Scientist: The target is a bacterial HTH merR-type domain-containing protein, and the design is an 83-residue minibinder.

Target: MHEREHVKSRPVYVISVAAEITGLHPRTLRIYEERGLLTPVRRNRIRLYSDEDIERVRVIRQLIEAYRLNLAGVRLILEVHERLQVAHDGGDAVEWLIERILEGTRRE

Starting design: MEEEELEEELEEALEELVELFKSGGYDEEDLKEQFERIFSVLERLKEVVEEEGDEEELDDVEQQIGVFKILYKMLREYIEKNS

Backbone model:
Amino acid sequence: MHEREHVKSRPVYVISVAAEITGLHPRTLRIYEERGLLTPVRRNRIRLYSDEDIERVRVIRQLIEAYRLNLAGVRLILEVHERLQVAHDGGDAVEWLIERILEGTRRE
Amino acid sequence: MEEEELEEELEEALEELVELFKSGGYDEEDLKEQFERIFSVLERLKEVVEEEGDEEELDDVEQQIGVFKILYKMLREYIEKNS
């Protein structure tokens, strides 16, 4: 468990390799980083991706392809997921999401 | 005009979903009933917007449908884990 967890989070892949593994263009991975969906480690000014980062990319792709979300929608869903992991109940995550949606809709 | 009425229905349905979760006495059937209402309103809204031909607004509605589909799945899984 410790070895697997360490290896899974270990920054291993340069951007060209991460792009090959995920089937994406390197520019797409940079866009995901710019939008706050990924945070690759930098060592000696080089981006390094972990197995966890690769898996997160796969989730992002699934949300886009299966649910037709744009990147703003993906970020919203990833935030709800995180809130559900730490909440005592799902109510706080649901309320947070609904407030974001209603803020985009004016009651005029 | 029909669009504005559907948007109001959606807001009411979303407020009821928040109230359901805050009550603490809900189960999967309660969740299913609430989401069926939300999807019904969103699908009718999509039809109205498609007829009007506003592609930006149609995209926004389709984004909302996608968000609520995955939210429903996430909440069902959450209830199963915590039951």

How does it sit?

Colleague: All structures and binding outcomes here are computed predictions, not laboratory measurements. The binder's first helix lies along the target's Val94, Ile98 and Leu102, and its Lys22 forms a salt bridge with the target's Glu95. Its third helix lays mostly hydrophobic side chains across the target's Leu63, Tyr67, Ile77, Leu84, Leu97 and Ile101. Binder Gln63 and Tyr78 hydrogen-bond to the backbone of target loops.

Scientist: Gly66, in the binder's third helix, only grazes the target's Leu69. What does G66N do?

Colleague: Predicted binding is about the same, so the starting design stays. Asn66 hydrogen-bonds to the target's Tyr67 backbone, but the pose shifts and binder Tyr78 loses its bond to the target's His88, perhaps cancelling the gain.

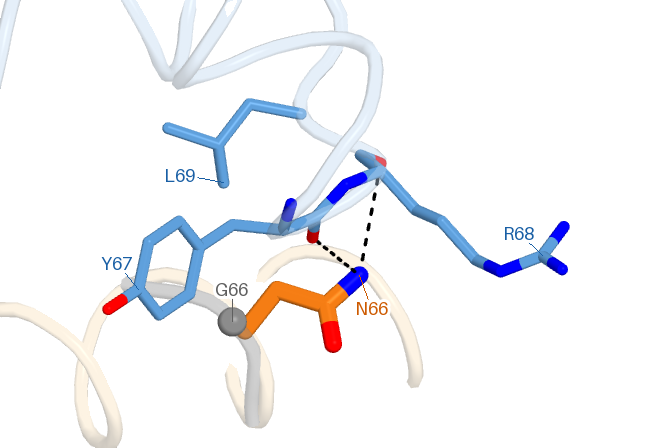
G66N near target Tyr67, Arg68 and Leu69, with the old side chain gray, the new one orange and target residues blue. These views use one predicted model apiece and draw its polar contacts as dashes; the discussion ignores those that don't recur across predictions.

Scientist: And G66L, at that same glycine?

Colleague: That variant is predicted to bind worse and is dropped. Leu66 rests against the target's Leu69, but binder Ile70 loses the target's Leu63. Leucine may disturb neighboring packing without offering a hydrogen bond in return.

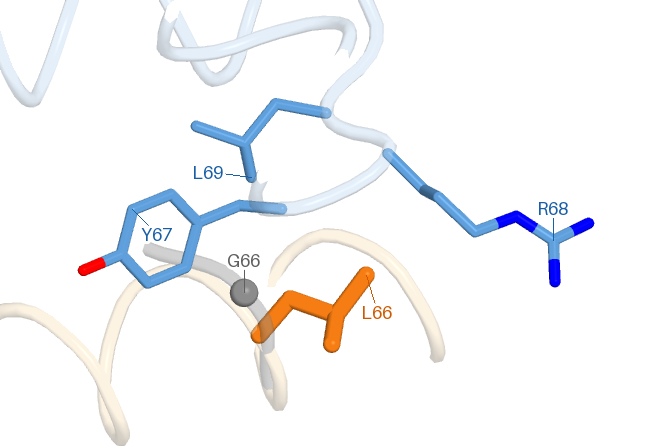
G66L beside target Tyr67, Arg68 and Leu69.

Scientist: Leu14, in the first helix, contacts the target's Ile98. What about L14A?

Colleague: Predicted affinity rises, making this the best design so far. Ala14 still touches Ile98, while binder Lys22, Gln64 and Val67 gain contacts with the target's Gly91, Thr105 and Ile101, respectively. A smaller side chain probably lets both helices settle closer.

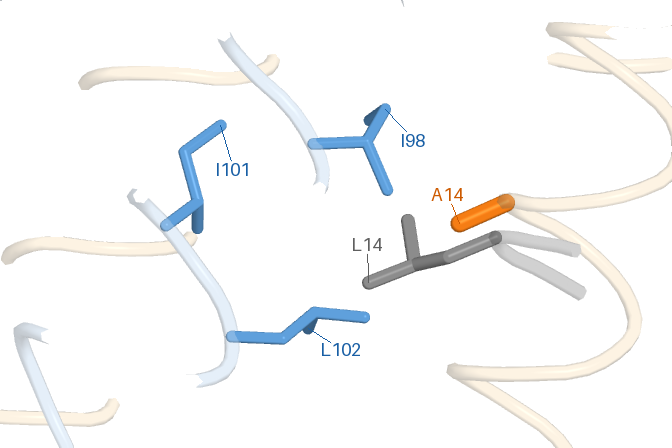
L14A with target Ile98, Ile101 and Leu102.

Scientist: Binder Ile70 sits against the target's Tyr67 and Ile77. How does I70M fare?

Colleague: Predicted binding is much weaker, with no reliable placement of the binder, so Ile70 stays. Methionine may be too long for this site.

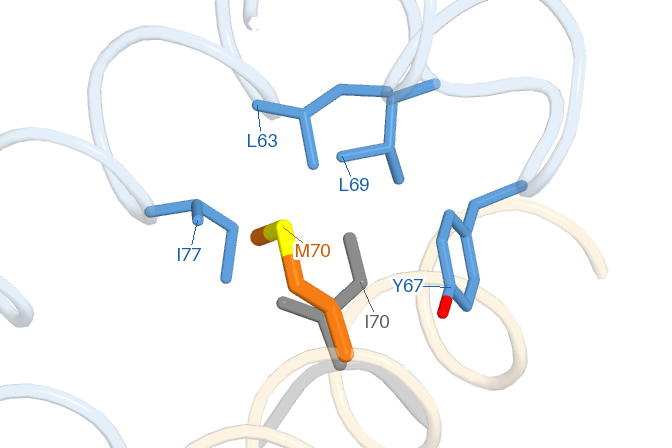
I70M laid onto the earlier pose, among target Leu63, Tyr67, Leu69 and Ile77.

Scientist: Ala14 touches the target's Ile98. Suppose it changes again, to give A14E?

Colleague: Predicted affinity falls sharply and the pose becomes uncertain, so alanine remains. Burying a charge against a hydrophobic surface is the likely cost.

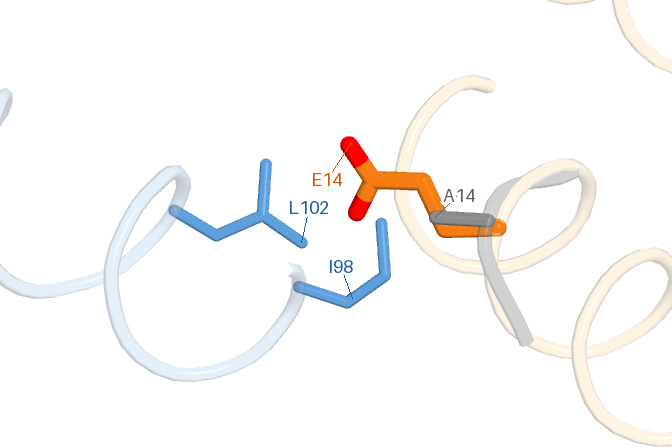
A14E laid onto the earlier pose, near target Ile98 and Leu102.

Scientist: Lys73, in the third helix, just brushes the target's Tyr67. What happens with K73L?

Colleague: It is predicted to bind better and becomes the best design so far. Leu73 also only brushes Tyr67, so the contacts don't explain the gain.

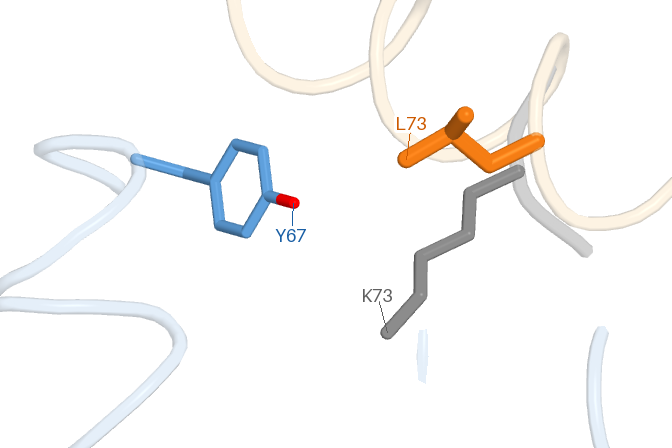
K73L next to target Tyr67.

Scientist: What about D60W, E62Q and L73V together? The old residues lightly touch the target's Arg107, Arg68 and Tyr67, respectively.

Colleague: Predicted binding hardly changes, and none is kept. Trp60 meets the target's Thr105 and binder Lys69 reaches its Tyr67, but binder Gln64 and Ile70 lose the target's Ile101 and Leu69. The gains and losses may balance.

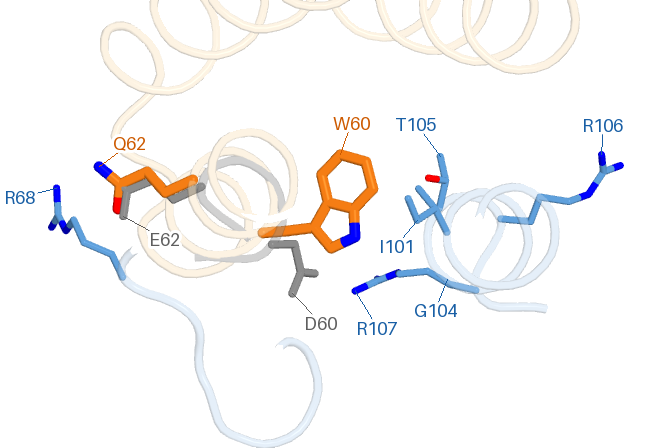
D60W and E62Q, with target Arg68, Thr105 and Arg107.

Scientist: Ala14 contacts the target's Ile98, Glu62 grazes its Arg68, and Val67 contacts its Leu97 and Ile101. How do A14K, E62K and V67I do?

Colleague: The variant is predicted to bind far worse and is discarded. The pose shifts, Lys14 moves to the target's Leu102, Ile67 trades Leu97 for Thr105, and Lys62 sits near the like-charged Arg68. Crowding and repulsion are both plausible, but no single mutation can be blamed.

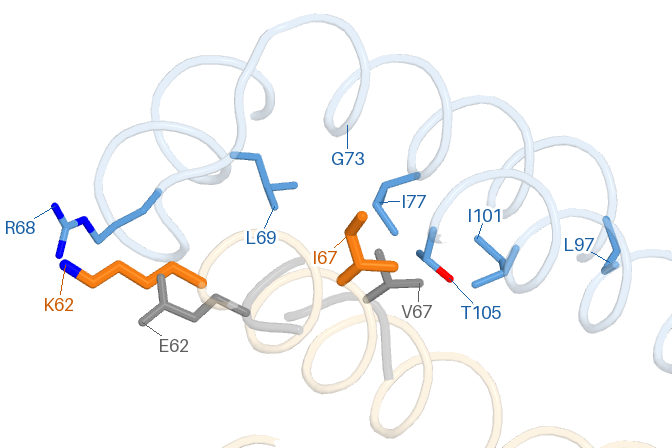
V67I and E62K, with target Arg68, Leu97, Ile101 and Thr105.

Scientist: Binder Lys22 touches the target's Gly91 and pairs with its Glu95. And K22L?

Colleague: Predicted binding is weaker, so lysine stays. Leu22 keeps Gly91 but cannot form the salt bridge, which probably matters, and binder Gln64 loses its hydrogen bond to the target's Thr105.

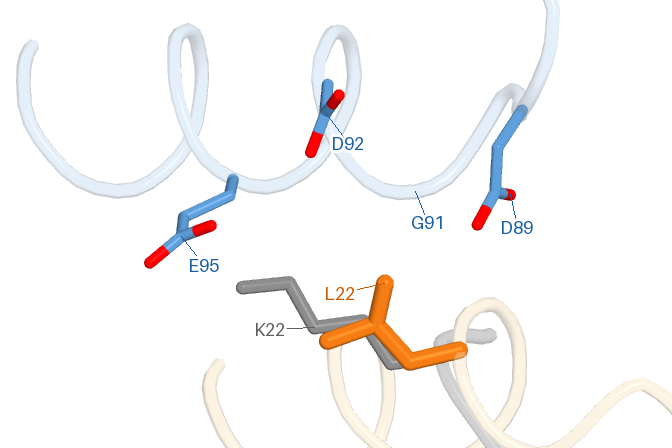
K22L near target Gly91, Asp92 and Glu95.

Scientist: Next door, Phe21 lies against the target's Gly90 and Val94. What does F21M do?

Colleague: Predicted affinity rises, and this is now the best design so far. Met21 keeps both contacts, binder Lys22 adds a salt bridge to the target's Asp92, and binder Leu71 reaches Val94, although Val18 and Gln64 each lose a contact. A flexible chain may fit here more easily than a rigid ring.

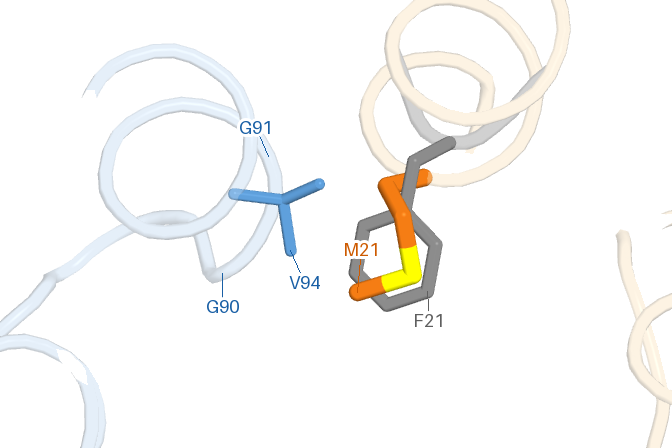
F21M against target Gly90, Gly91 and Val94.

Scientist: Consider K22R, V67H and F68Y. Lys22 pairs with the target's Asp92 and Glu95, Val67 contacts its Ile77, Leu97 and Ile101, and Phe68 its Ile98 and Ile101.

Colleague: Predicted affinity falls steeply, with no dependable pose, and all three are dropped. Polar groups at 67 and 68 may suit that hydrophobic surface poorly, though the effects cannot be separated.

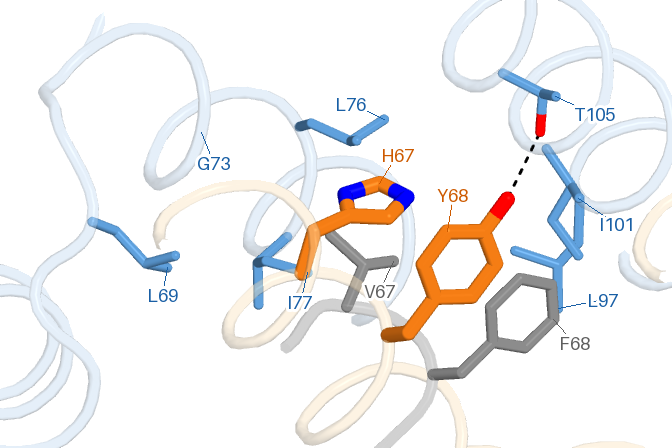
V67H and F68Y, with target Ile77, Leu97 and Ile101.

Scientist: Leu10, in the first helix, rests on the target's Leu102. How about L10K?

Colleague: Predicted binding holds about level, and Leu10 stays. Lys10 only skims Leu102; binder Val18 regains the target's Ile98 while several third-helix contacts lapse. This position may be exposed enough to tolerate a charge.

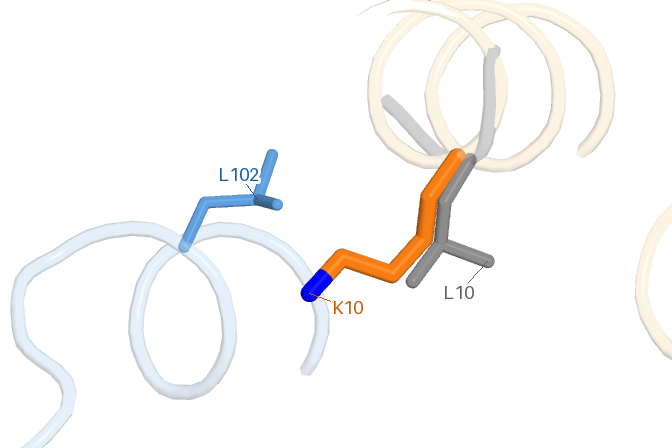
L10K beside target Leu102.

Scientist: And E11Q, D59G and L73I? The old residues graze the target's Leu102, Asn70 and Tyr67, respectively.

Colleague: There is little change in predicted affinity, so none carries forward. Gln11 still grazes Leu102, Gly59 has no lasting contact, and Ile73 sits more firmly against Tyr67. These positions seem peripheral.

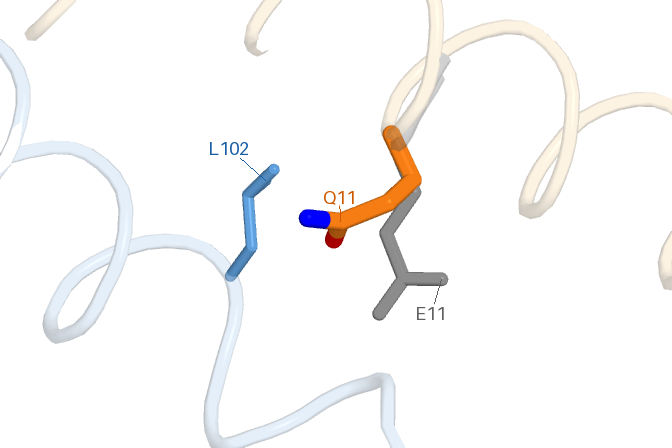
E11Q beside target Leu102.

Scientist: What about G24Q, G66N and I70V? Gly24, in a loop, has no consistent target contact. Gly66 brushes the target's Tyr67 and Leu69, and Ile70 contacts those plus Leu63 and Ile77.

Colleague: This variant is predicted to bind better and becomes the best design so far. Gln24 stays clear, Asn66 touches the target's Arg68 and hydrogen-bonds to its backbone, and Val70 keeps every partner but Leu69. Binder Leu73 and Met74 gain the target's Tyr67 and Ile77, while Leu71 and Met74 lose its Val94 and Leu84. Valine may leave room for asparagine to settle, but G66N alone made no difference earlier, and no one mutation earns the credit.

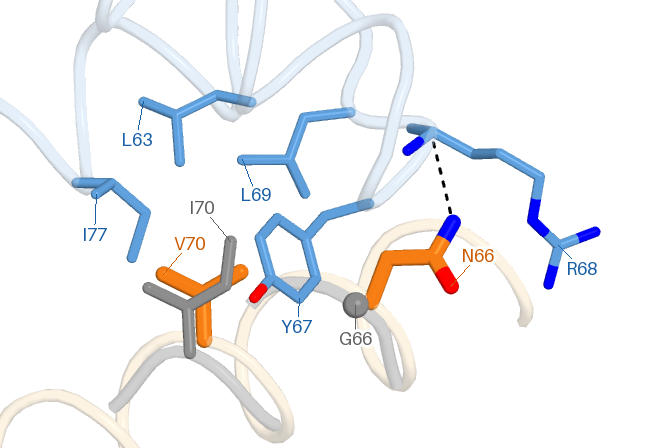
I70V and G66N, with target Leu63, Tyr67, Arg68, Leu69 and Ile77.

Scientist: Phe68 contacts the target's Ile98 and Ile101, Leu73 its Tyr67, and Leu75 its Leu84 and Val94. What comes of F68A, L73M and L75E?

Colleague: Predicted binding is far weaker, without a trustworthy pose, so none is kept. Losing the ring and burying a charge could each hurt.

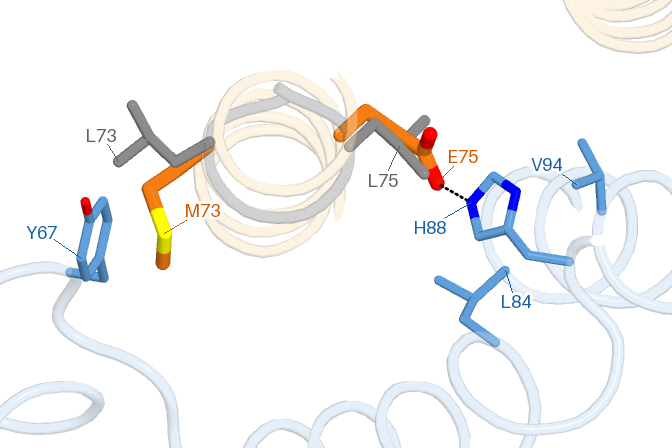
L75E and L73M, with target Tyr67, Leu84 and Val94.

Scientist: Val70 nestles among the target's Leu63, Tyr67 and Ile77. And V70P?

Colleague: It is predicted to bind much worse, and the binder's placement is uncertain, so valine stays. Proline lacks the backbone hydrogen a helix needs and probably distorts the third helix.

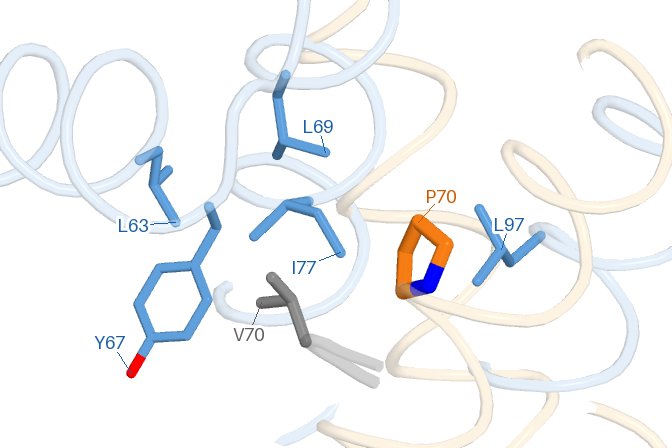
V70P laid onto the earlier pose, among target Leu63, Tyr67 and Ile77.

Scientist: Binder Met74 touches the target's Ile77, Val80 and His81. What does M74L do?

Colleague: Predicted affinity is roughly unchanged, and Met74 remains. Leu74 misses Val80 but keeps the other two, apparently enough.

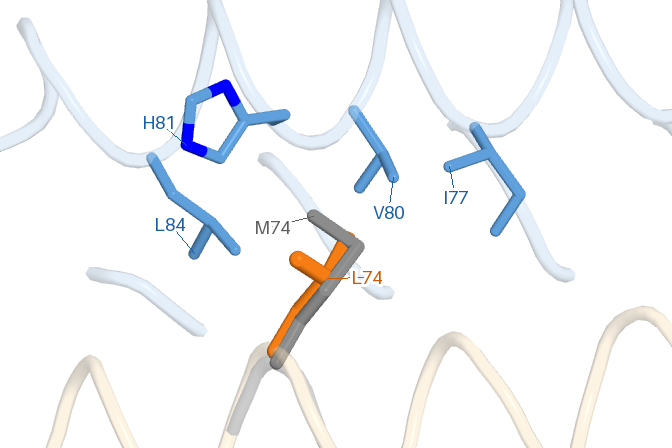
M74L near target Ile77, Val80 and His81.

Scientist: Binder Tyr78 lies against the target's Leu84 and Gly90, hydrogen-bonding to the Gly90 backbone. How does Y78F fare?

Colleague: It is predicted to bind about as well and isn't adopted. Phe78 loses the hydrogen bond but touches both residues and the target's Asp89, suggesting the hydroxyl is dispensable.

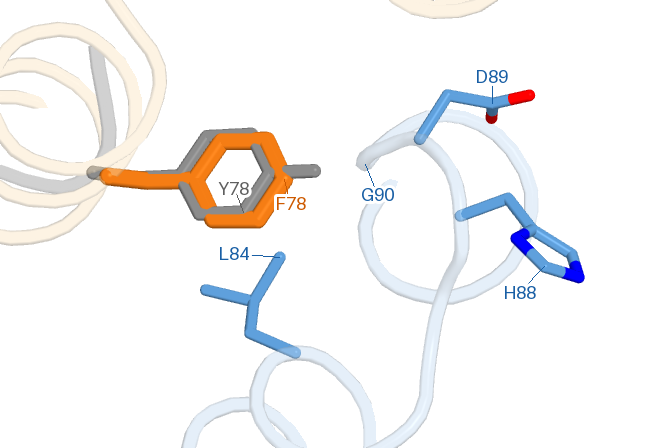
Y78F with target Leu84, Asp89 and Gly90.

Scientist: Binder Gln64 touches the target's Ile101 and hydrogen-bonds to its backbone. And Q64I?

Colleague: Predicted binding stays similar, and Gln64 is retained. Ile64 keeps the contact without the bond, and binder Val67 loses Ile101. Hydrophobic packing may compensate.

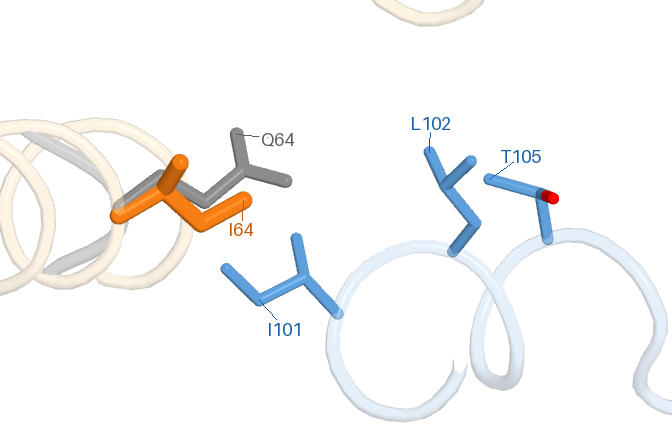
Q64I near target Ile101, Leu102 and Thr105.

Scientist: Which design is best overall?

Colleague: The one carrying L14A, F21M, G24Q, G66N, I70V and K73L. It has a confidently modelled interface and is predicted to bind far better than the start.

Final design: MEEEELEEELEEAAEELVELMKSQGYDEEDLKEQFERIFSVLERLKEVVEEEGDEEELDDVEQQINVFKVLYLMLREYIEKNS

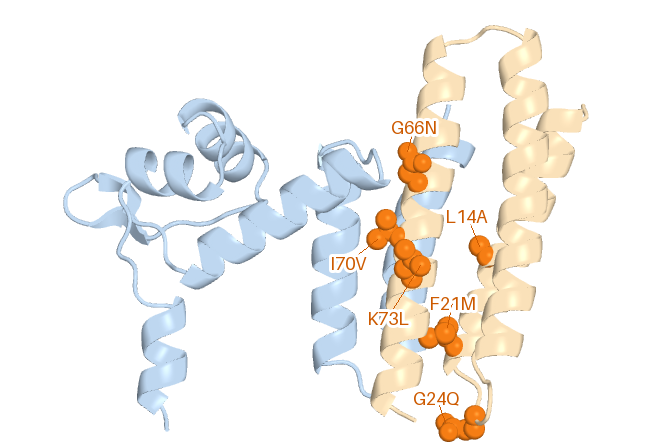
The final complex, with the target pale blue, the binder pale orange and side chains that differ from the start as orange spheres.

Scientist: So what does this target want from a binder?

Colleague: The predictions favor a close hydrophobic fit from two helices. On the binder's first, that means small Ala14 against the target's Ile98, flexible Met21 against its Val94, and positive Lys22 facing its Glu95. On the third, Val67, Phe68, Leu71 and Leu75 cover the target's hydrophobic face, with a compact branched residue at 70, leucine at 73, methionine or leucine at 74 and an aromatic ring at 78. Binder Gln63 and Asn66 hydrogen-bond to the backbone around the target's Arg68.

The predictions disfavor charge at binder position 14, leucine at 22 or 66, and methionine or proline at 70. Polar replacements at 67, 68 and 75 also look risky, though they appear only in combinations.